# Nanobody substitutions against Sm D2

The target is the probable small nuclear ribonucleoprotein Sm D2 from Ecdysozoa.

Target sequence: MSAQAKPRSEMTAEELAAKEDEEFNVGPLSILTNSVKNNHQVLINCRNNKKLLGRVKAFDRHCNMVLENVKEMWTEVPKTGKGKKKAKSVAKDRFISKMFLRGDSVILVVKNPLAQAE

Starting nanobody, numbered sequentially: EVQLVESGGGLVQPGGSLTLSCAASGFTFSDYFMAWYRQAPGKKRELVAYIFPTGSAQYMDSVKGRFTISRDNAKNSVYLQMNSLRAEDTAVYYCAKSKETLLGYGILNFGYWGQGTLVTVSS

Nothing here comes from an experiment: the structures and all changes in binding are computed.

## Round 1: F52M

The binder's F52, in CDR2, rests against target K71, M73 and D93. Replacing it with methionine is predicted to strengthen binding, and this design becomes the parent, the one on which further substitutions are made.

M52 keeps K71 and M73 but leaves D93. Elsewhere, binder Y50 gains a hydrogen bond to target N112, while binder L47 and L102 reach target P113 and K51, respectively. A flexible side chain may let the surrounding interface settle more closely.

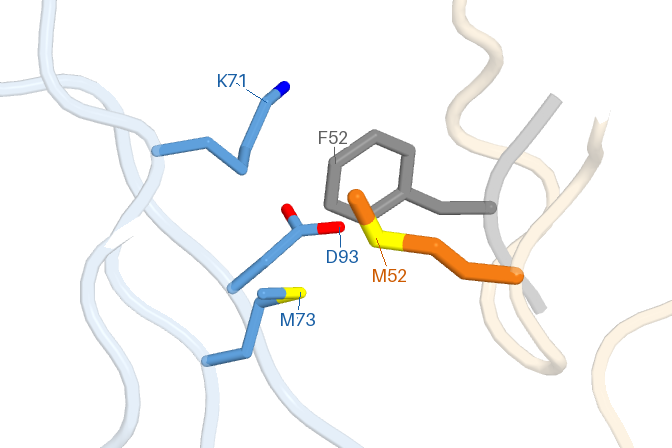
F52M beside target K71, M73 and D93, with the old side chain gray, the new one orange and target residues blue. Dashes in these pictures mark polar contacts in a single prediction; a bond that most other predictions lack is treated as absent in the text.

## Round 2: L102Y

Tyrosine replaces CDR3 residue L102, which touches target K51, M73, W74, T75 and A91 and has a backbone hydrogen bond to K51. Predicted affinity is much lower, so leucine stays.

Y102 retains only T75 and A91, and the hydrogen bond disappears. The rigid ring probably cannot sit where leucine does, among these strand residues.

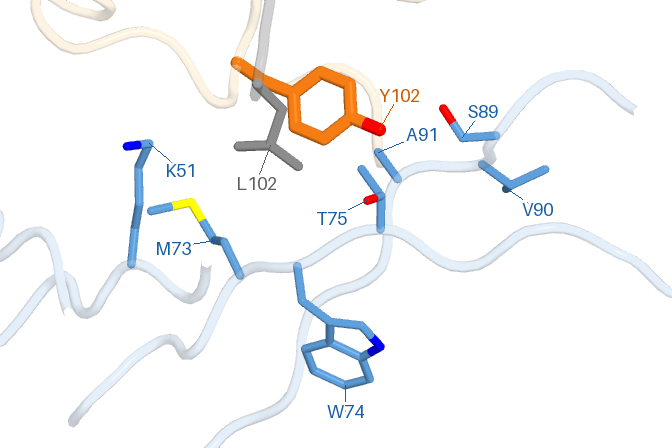
L102Y with target residues including K51, M73, W74, T75 and A91.

## Round 3: Y105G and G106N

Two CDR3 neighbors change together: Y105, which lies against target N45 and L108, and G106, which has no consistent contact. The pair comes out ahead in the prediction, and both substitutions are kept.

G105 makes a backbone hydrogen bond to target N45, N106 meets target V110, and the binder's own L108 reaches target N112. Shedding the ring may bring the backbone closer while asparagine adds a foothold, but their contributions cannot be separated here.

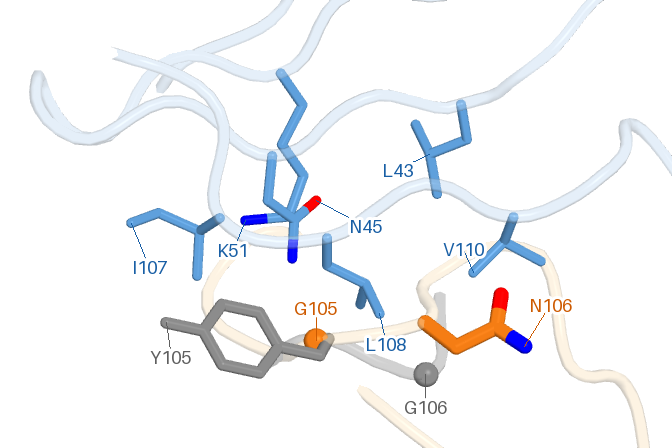
Y105G and G106N near target L43, N45, K51, I107, L108 and V110.

## Round 4: Y50S and T54D

In CDR2, Y50 hydrogen-bonds to target N112 and touches L114, while T54 sits against target A91, K92 and D93 and hydrogen-bonds to D93. With serine and aspartate in their places, the design falls far behind in the prediction and is dropped.

No reliable pose emerges, so there are no new contacts to read. Losing the aromatic surface and placing a negative charge beside target D93 are both plausible costs.

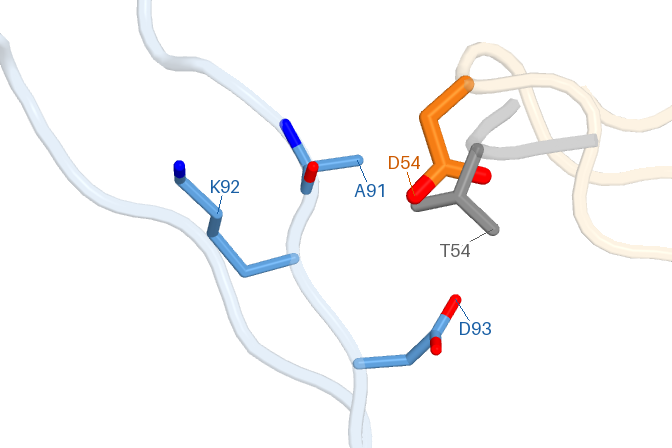
T54D, one of the paired substitutions, with target A91, K92 and D93.

## Round 5: T54V and L108I

Binder T54, the hydrogen-bond partner of target D93, becomes valine. Binder L108, which touches target L43, N112 and P113, becomes isoleucine. Together they are predicted to weaken binding greatly, and the parent stands.

Valine resembles threonine in shape but has no hydroxyl, and V54 loses both the D93 hydrogen bond and the contact with target K92. I108 keeps leucine's partners. The visible loss is at 54, though isoleucine's different branching could also matter.

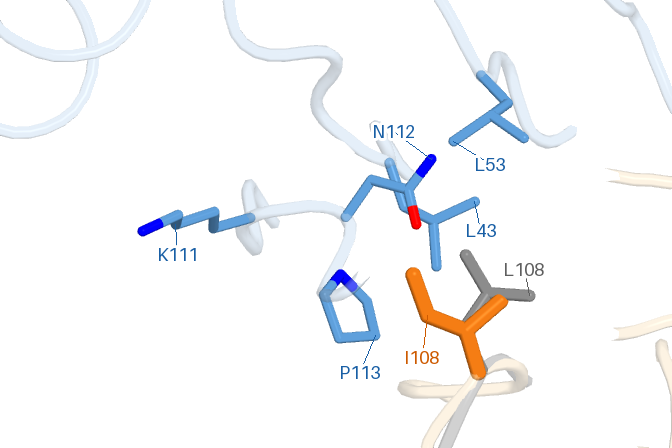
L108I, one of the paired substitutions, among target L43, L53, K111, N112 and P113.

## Round 6: I107P

Proline replaces the CDR3 isoleucine that contacts target L43, K51 and M73. Predicted affinity is higher, and P107 joins the parent.

Proline holds on to L43 and K51 but gives up M73, and binder L108 loses target N112. The contacts therefore do not explain the gain. One possibility is that proline restricts the loop to a suitable shape while still offering a nonpolar surface.

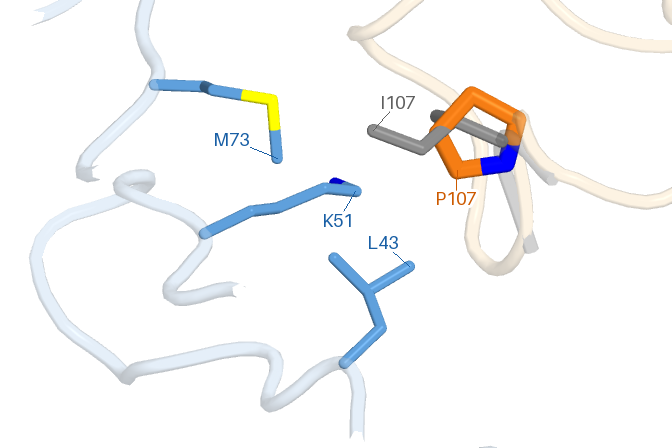
I107P beside target L43, K51 and M73.

## Round 7: F33D

F33 in CDR1 leans on target M73. Changing it to aspartate puts the design far behind in the prediction, so phenylalanine is retained.

D33 finds no lasting partner. Binder M52 also loses target K71, and binder P53 loses target A91. A short, charged group is probably a poor cover for methionine, and the ring may also support the adjacent CDR2.

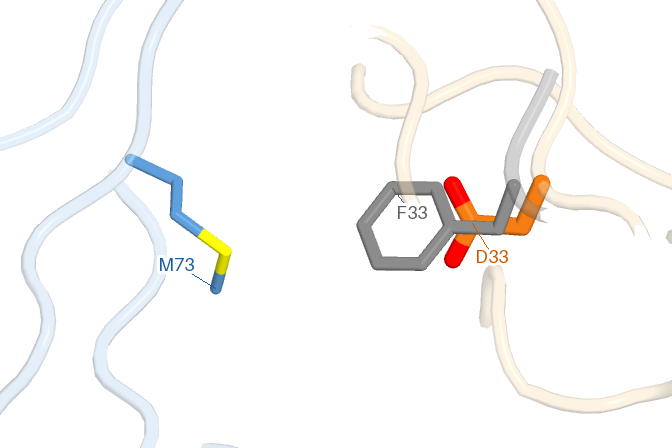
F33D next to target M73.

## Round 8: P107E

Binder P107, lying against target L43 and K51, becomes glutamate. The substitution is predicted to weaken binding sharply and is discarded.

E107 forms a salt bridge with K51 but loses L43, and binder L102 slips off target W74. The charge pair apparently cannot repay the loss of nonpolar contact and, perhaps, loop rigidity.

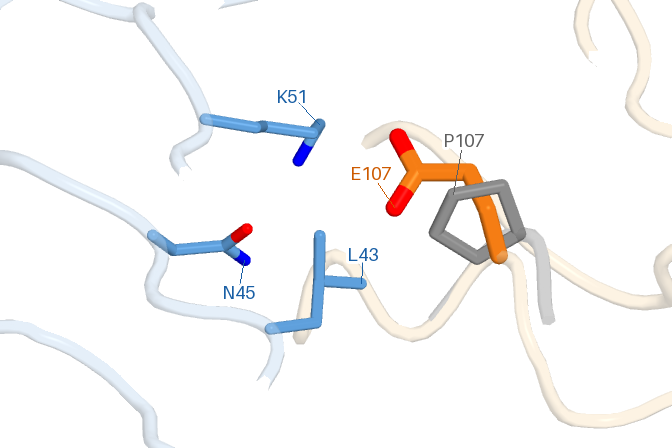
P107E with target L43, N45 and K51.

## Round 9: L102Q and P107Q

Glutamine goes into two binder positions. L102 contacts target M73, W74 and T75 and has its backbone bond to K51, while P107 touches target L43 and K51. Predicted affinity is far lower, and neither change is kept.

Q102 reaches only target T75 and A91, without the backbone bond, and Q107 reaches only K51. Binder F33 and P53 lose their contacts too. Polar amides likely suit these hydrophobic surfaces poorly, although either substitution could account for most of the cost.

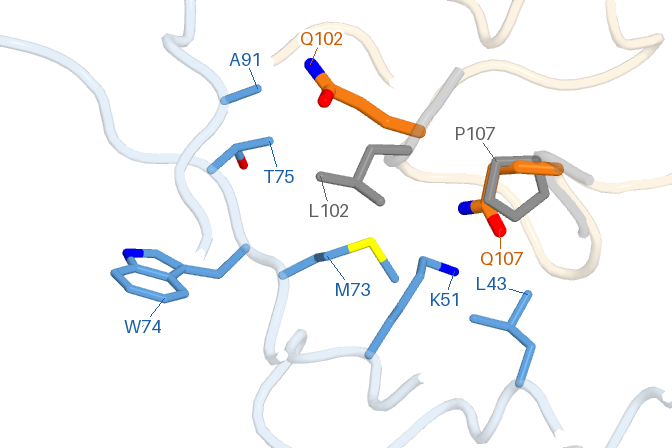
L102Q and P107Q with target L43, K51, M73, W74, T75 and A91.

## Round 10: M52F

Binder M52, in contact with target K71 and M73, reverts to phenylalanine. The prediction is essentially level, and the parent keeps methionine.

F52 retains both partners and adds target L53, while binder L102 loses target W74. Methionine's advantage in round 1 thus seems to depend on the surrounding sequence, which now includes a different CDR3.

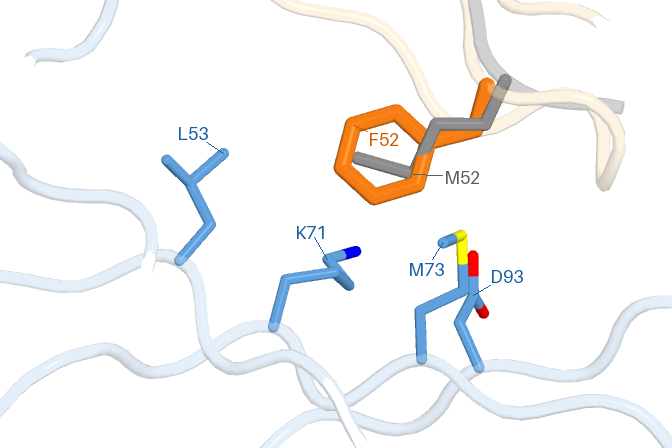
M52F among target L53, K71, M73 and D93.

## Round 11: Y50W

Tryptophan replaces binder Y50, which touches target N112 and L114 and hydrogen-bonds to N112. Predicted affinity hardly moves, so tyrosine stays.

W50 preserves the hydrogen bond and the L114 contact and also reaches target L53. Neighbors trade partners: binder Q58, for example, leaves L53 and hydrogen-bonds to target Q41. Either aromatic residue appears able to do the job, perhaps because both carry a hydrogen-bond donor.

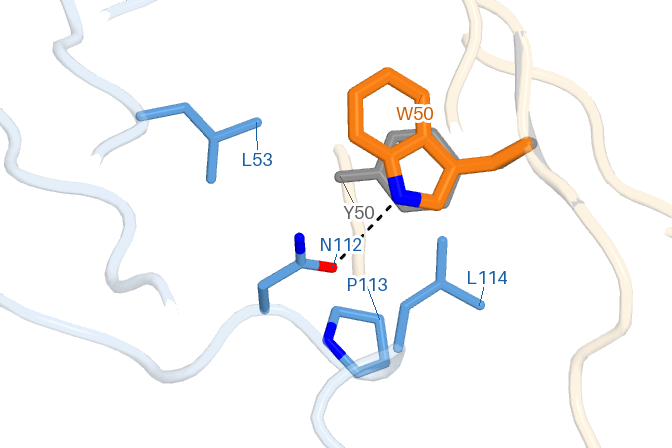
Y50W beside target L53, N112, P113 and L114.

## Round 12: M52W

The binder methionine resting on target K71 and M73 is exchanged for tryptophan. The design comes out about even in the prediction, leaving the parent unchanged.

W52 adds target L53 and D93, but binder P53 loses target A91 and binder L102 loses target W74 and T75. There seems to be room for a large ring, with local gains offset by losses nearby.

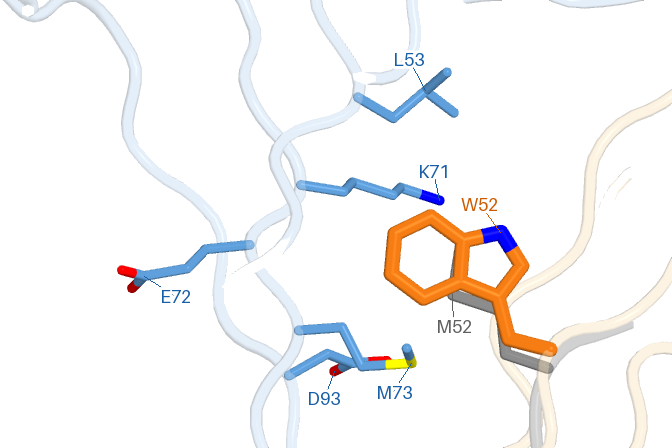
M52W with target L53, K71, E72, M73 and D93.

## Round 13: T54V

This time valine is the only change, replacing the binder threonine that contacts target A91, K92 and D93. Predicted affinity is lower, and T54 is retained.

The D93 hydrogen bond and the K92 contact vanish again, and binder F33 loses target M73. Because the two side chains are so similar in size, this points to the hydroxyl. The larger drop in round 5 suggests an added cost from L108I, though the parent was different then.

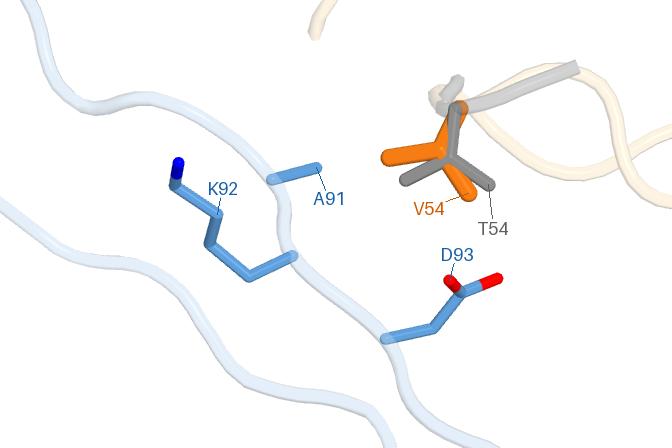
T54V against target A91, K92 and D93.

## Round 14: Y50S and L102Y

Serine replaces binder Y50 at target N112 and L114, while tyrosine replaces binder L102 at target K51, M73, W74 and T75. The combination lands far behind the parent in the prediction and is set aside.

S50 only grazes L114 and has no hydrogen bond to N112. Y102 touches target M73, T75 and A91 but lacks W74 and the K51 backbone bond. L102Y was already very costly alone, so the price of serine remains uncertain.

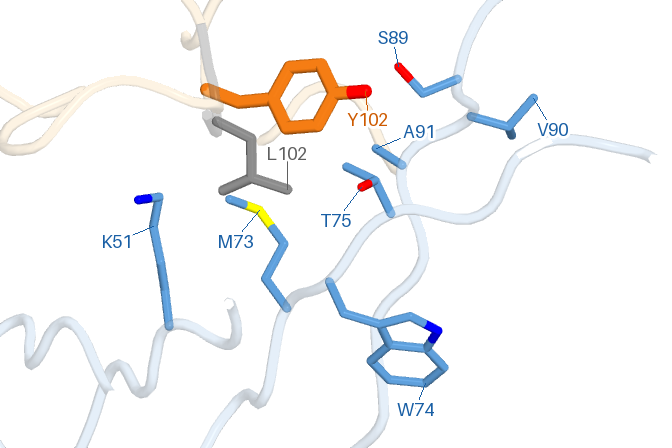
L102Y, one of the paired substitutions, near target K51, M73, W74, T75 and A91.

## Round 15: L102M

Binder L102, which covers target M73, W74 and T75, becomes methionine. No clear change in binding is predicted, and leucine remains.

M102 keeps those contacts and the backbone bond to target K51, and adds A91. Unlike tyrosine, a flexible nonpolar chain of about leucine's size can apparently fit without displacing the backbone.

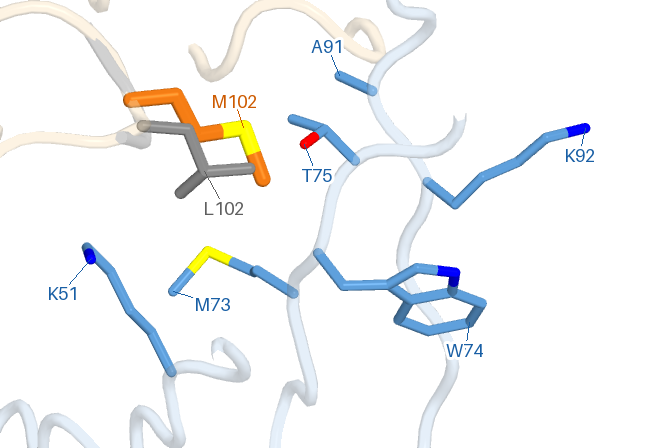
L102M among target K51, M73, W74, T75, A91 and K92.

## Round 16: N106G

Binder N106, which touches target V110, returns to glycine. This is predicted to weaken binding greatly, so asparagine is kept.

G106 makes a backbone hydrogen bond to target N45 but loses V110. Binder P107 comes away from target L43 and K51, and binder F33 from target M73, despite new contacts for binder Y50 and Q58. Consecutive glycines from 104 to 106 may leave the loop too loose to position P107.

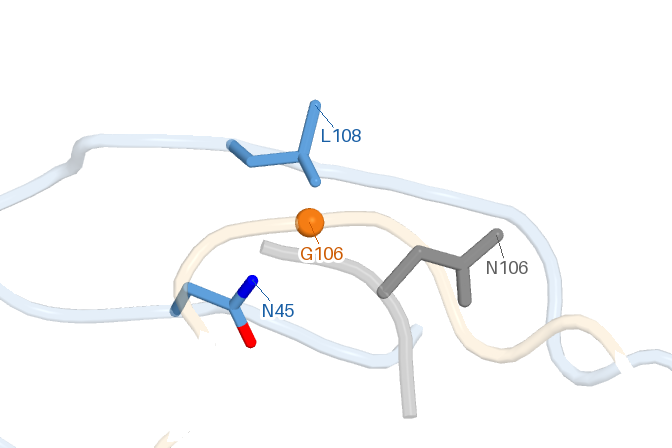
N106G near target N45 and L108, with the old binder laid onto the new pose.

## The resulting design

The best design is the one from round 6, carrying F52M, Y105G, G106N and I107P. It comes out far ahead of the starting nanobody in the prediction, with moderate confidence in the modelled interface.

Final sequence: EVQLVESGGGLVQPGGSLTLSCAASGFTFSDYFMAWYRQAPGKKRELVAYIMPTGSAQYMDSVKGRFTISRDNAKNSVYLQMNSLRAEDTAVYYCAKSKETLLGGNPLNFGYWGQGTLVTVSS

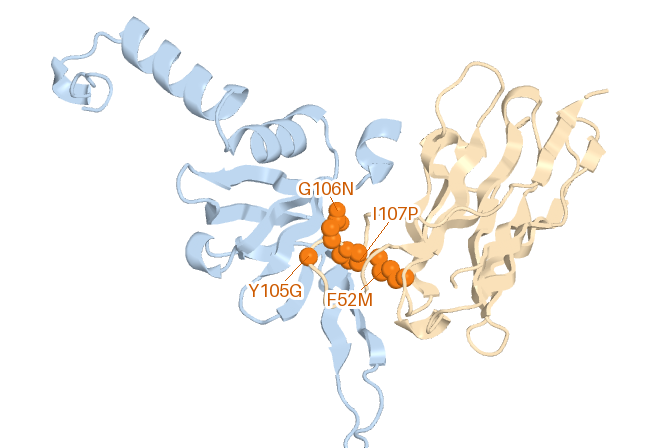
The whole final complex, with the target pale blue, the binder pale orange and side chains that differ from the start as orange spheres.

## What this target wants from a binder

The predictions favor nonpolar cover for the target's strand residues around M73, W74 and T75. That means keeping F33 in the binder and using leucine or methionine at 102, both of which preserve the backbone bond to target K51. Binder position 52 is more tolerant, with methionine, phenylalanine and tryptophan about equal in the final background.

In CDR2, they favor threonine at 54 for its hydrogen bond to target D93, and tyrosine or tryptophan at 50 to engage target N112 and L114. In CDR3, they favor G105 close to target N45, N106 against target V110, and P107 followed by leucine over target L43.

They disfavor aspartate at binder position 33, valine at 54, tyrosine at 102, glutamate at 107 and an unbroken glycine run through 106. Serine at 50, aspartate at 54, glutamine at 102 or 107 and isoleucine at 108 are suspect, but appear only in pairs. A new salt bridge or hydrogen bond is a poor trade in these predictions when it costs the loop its nonpolar contacts.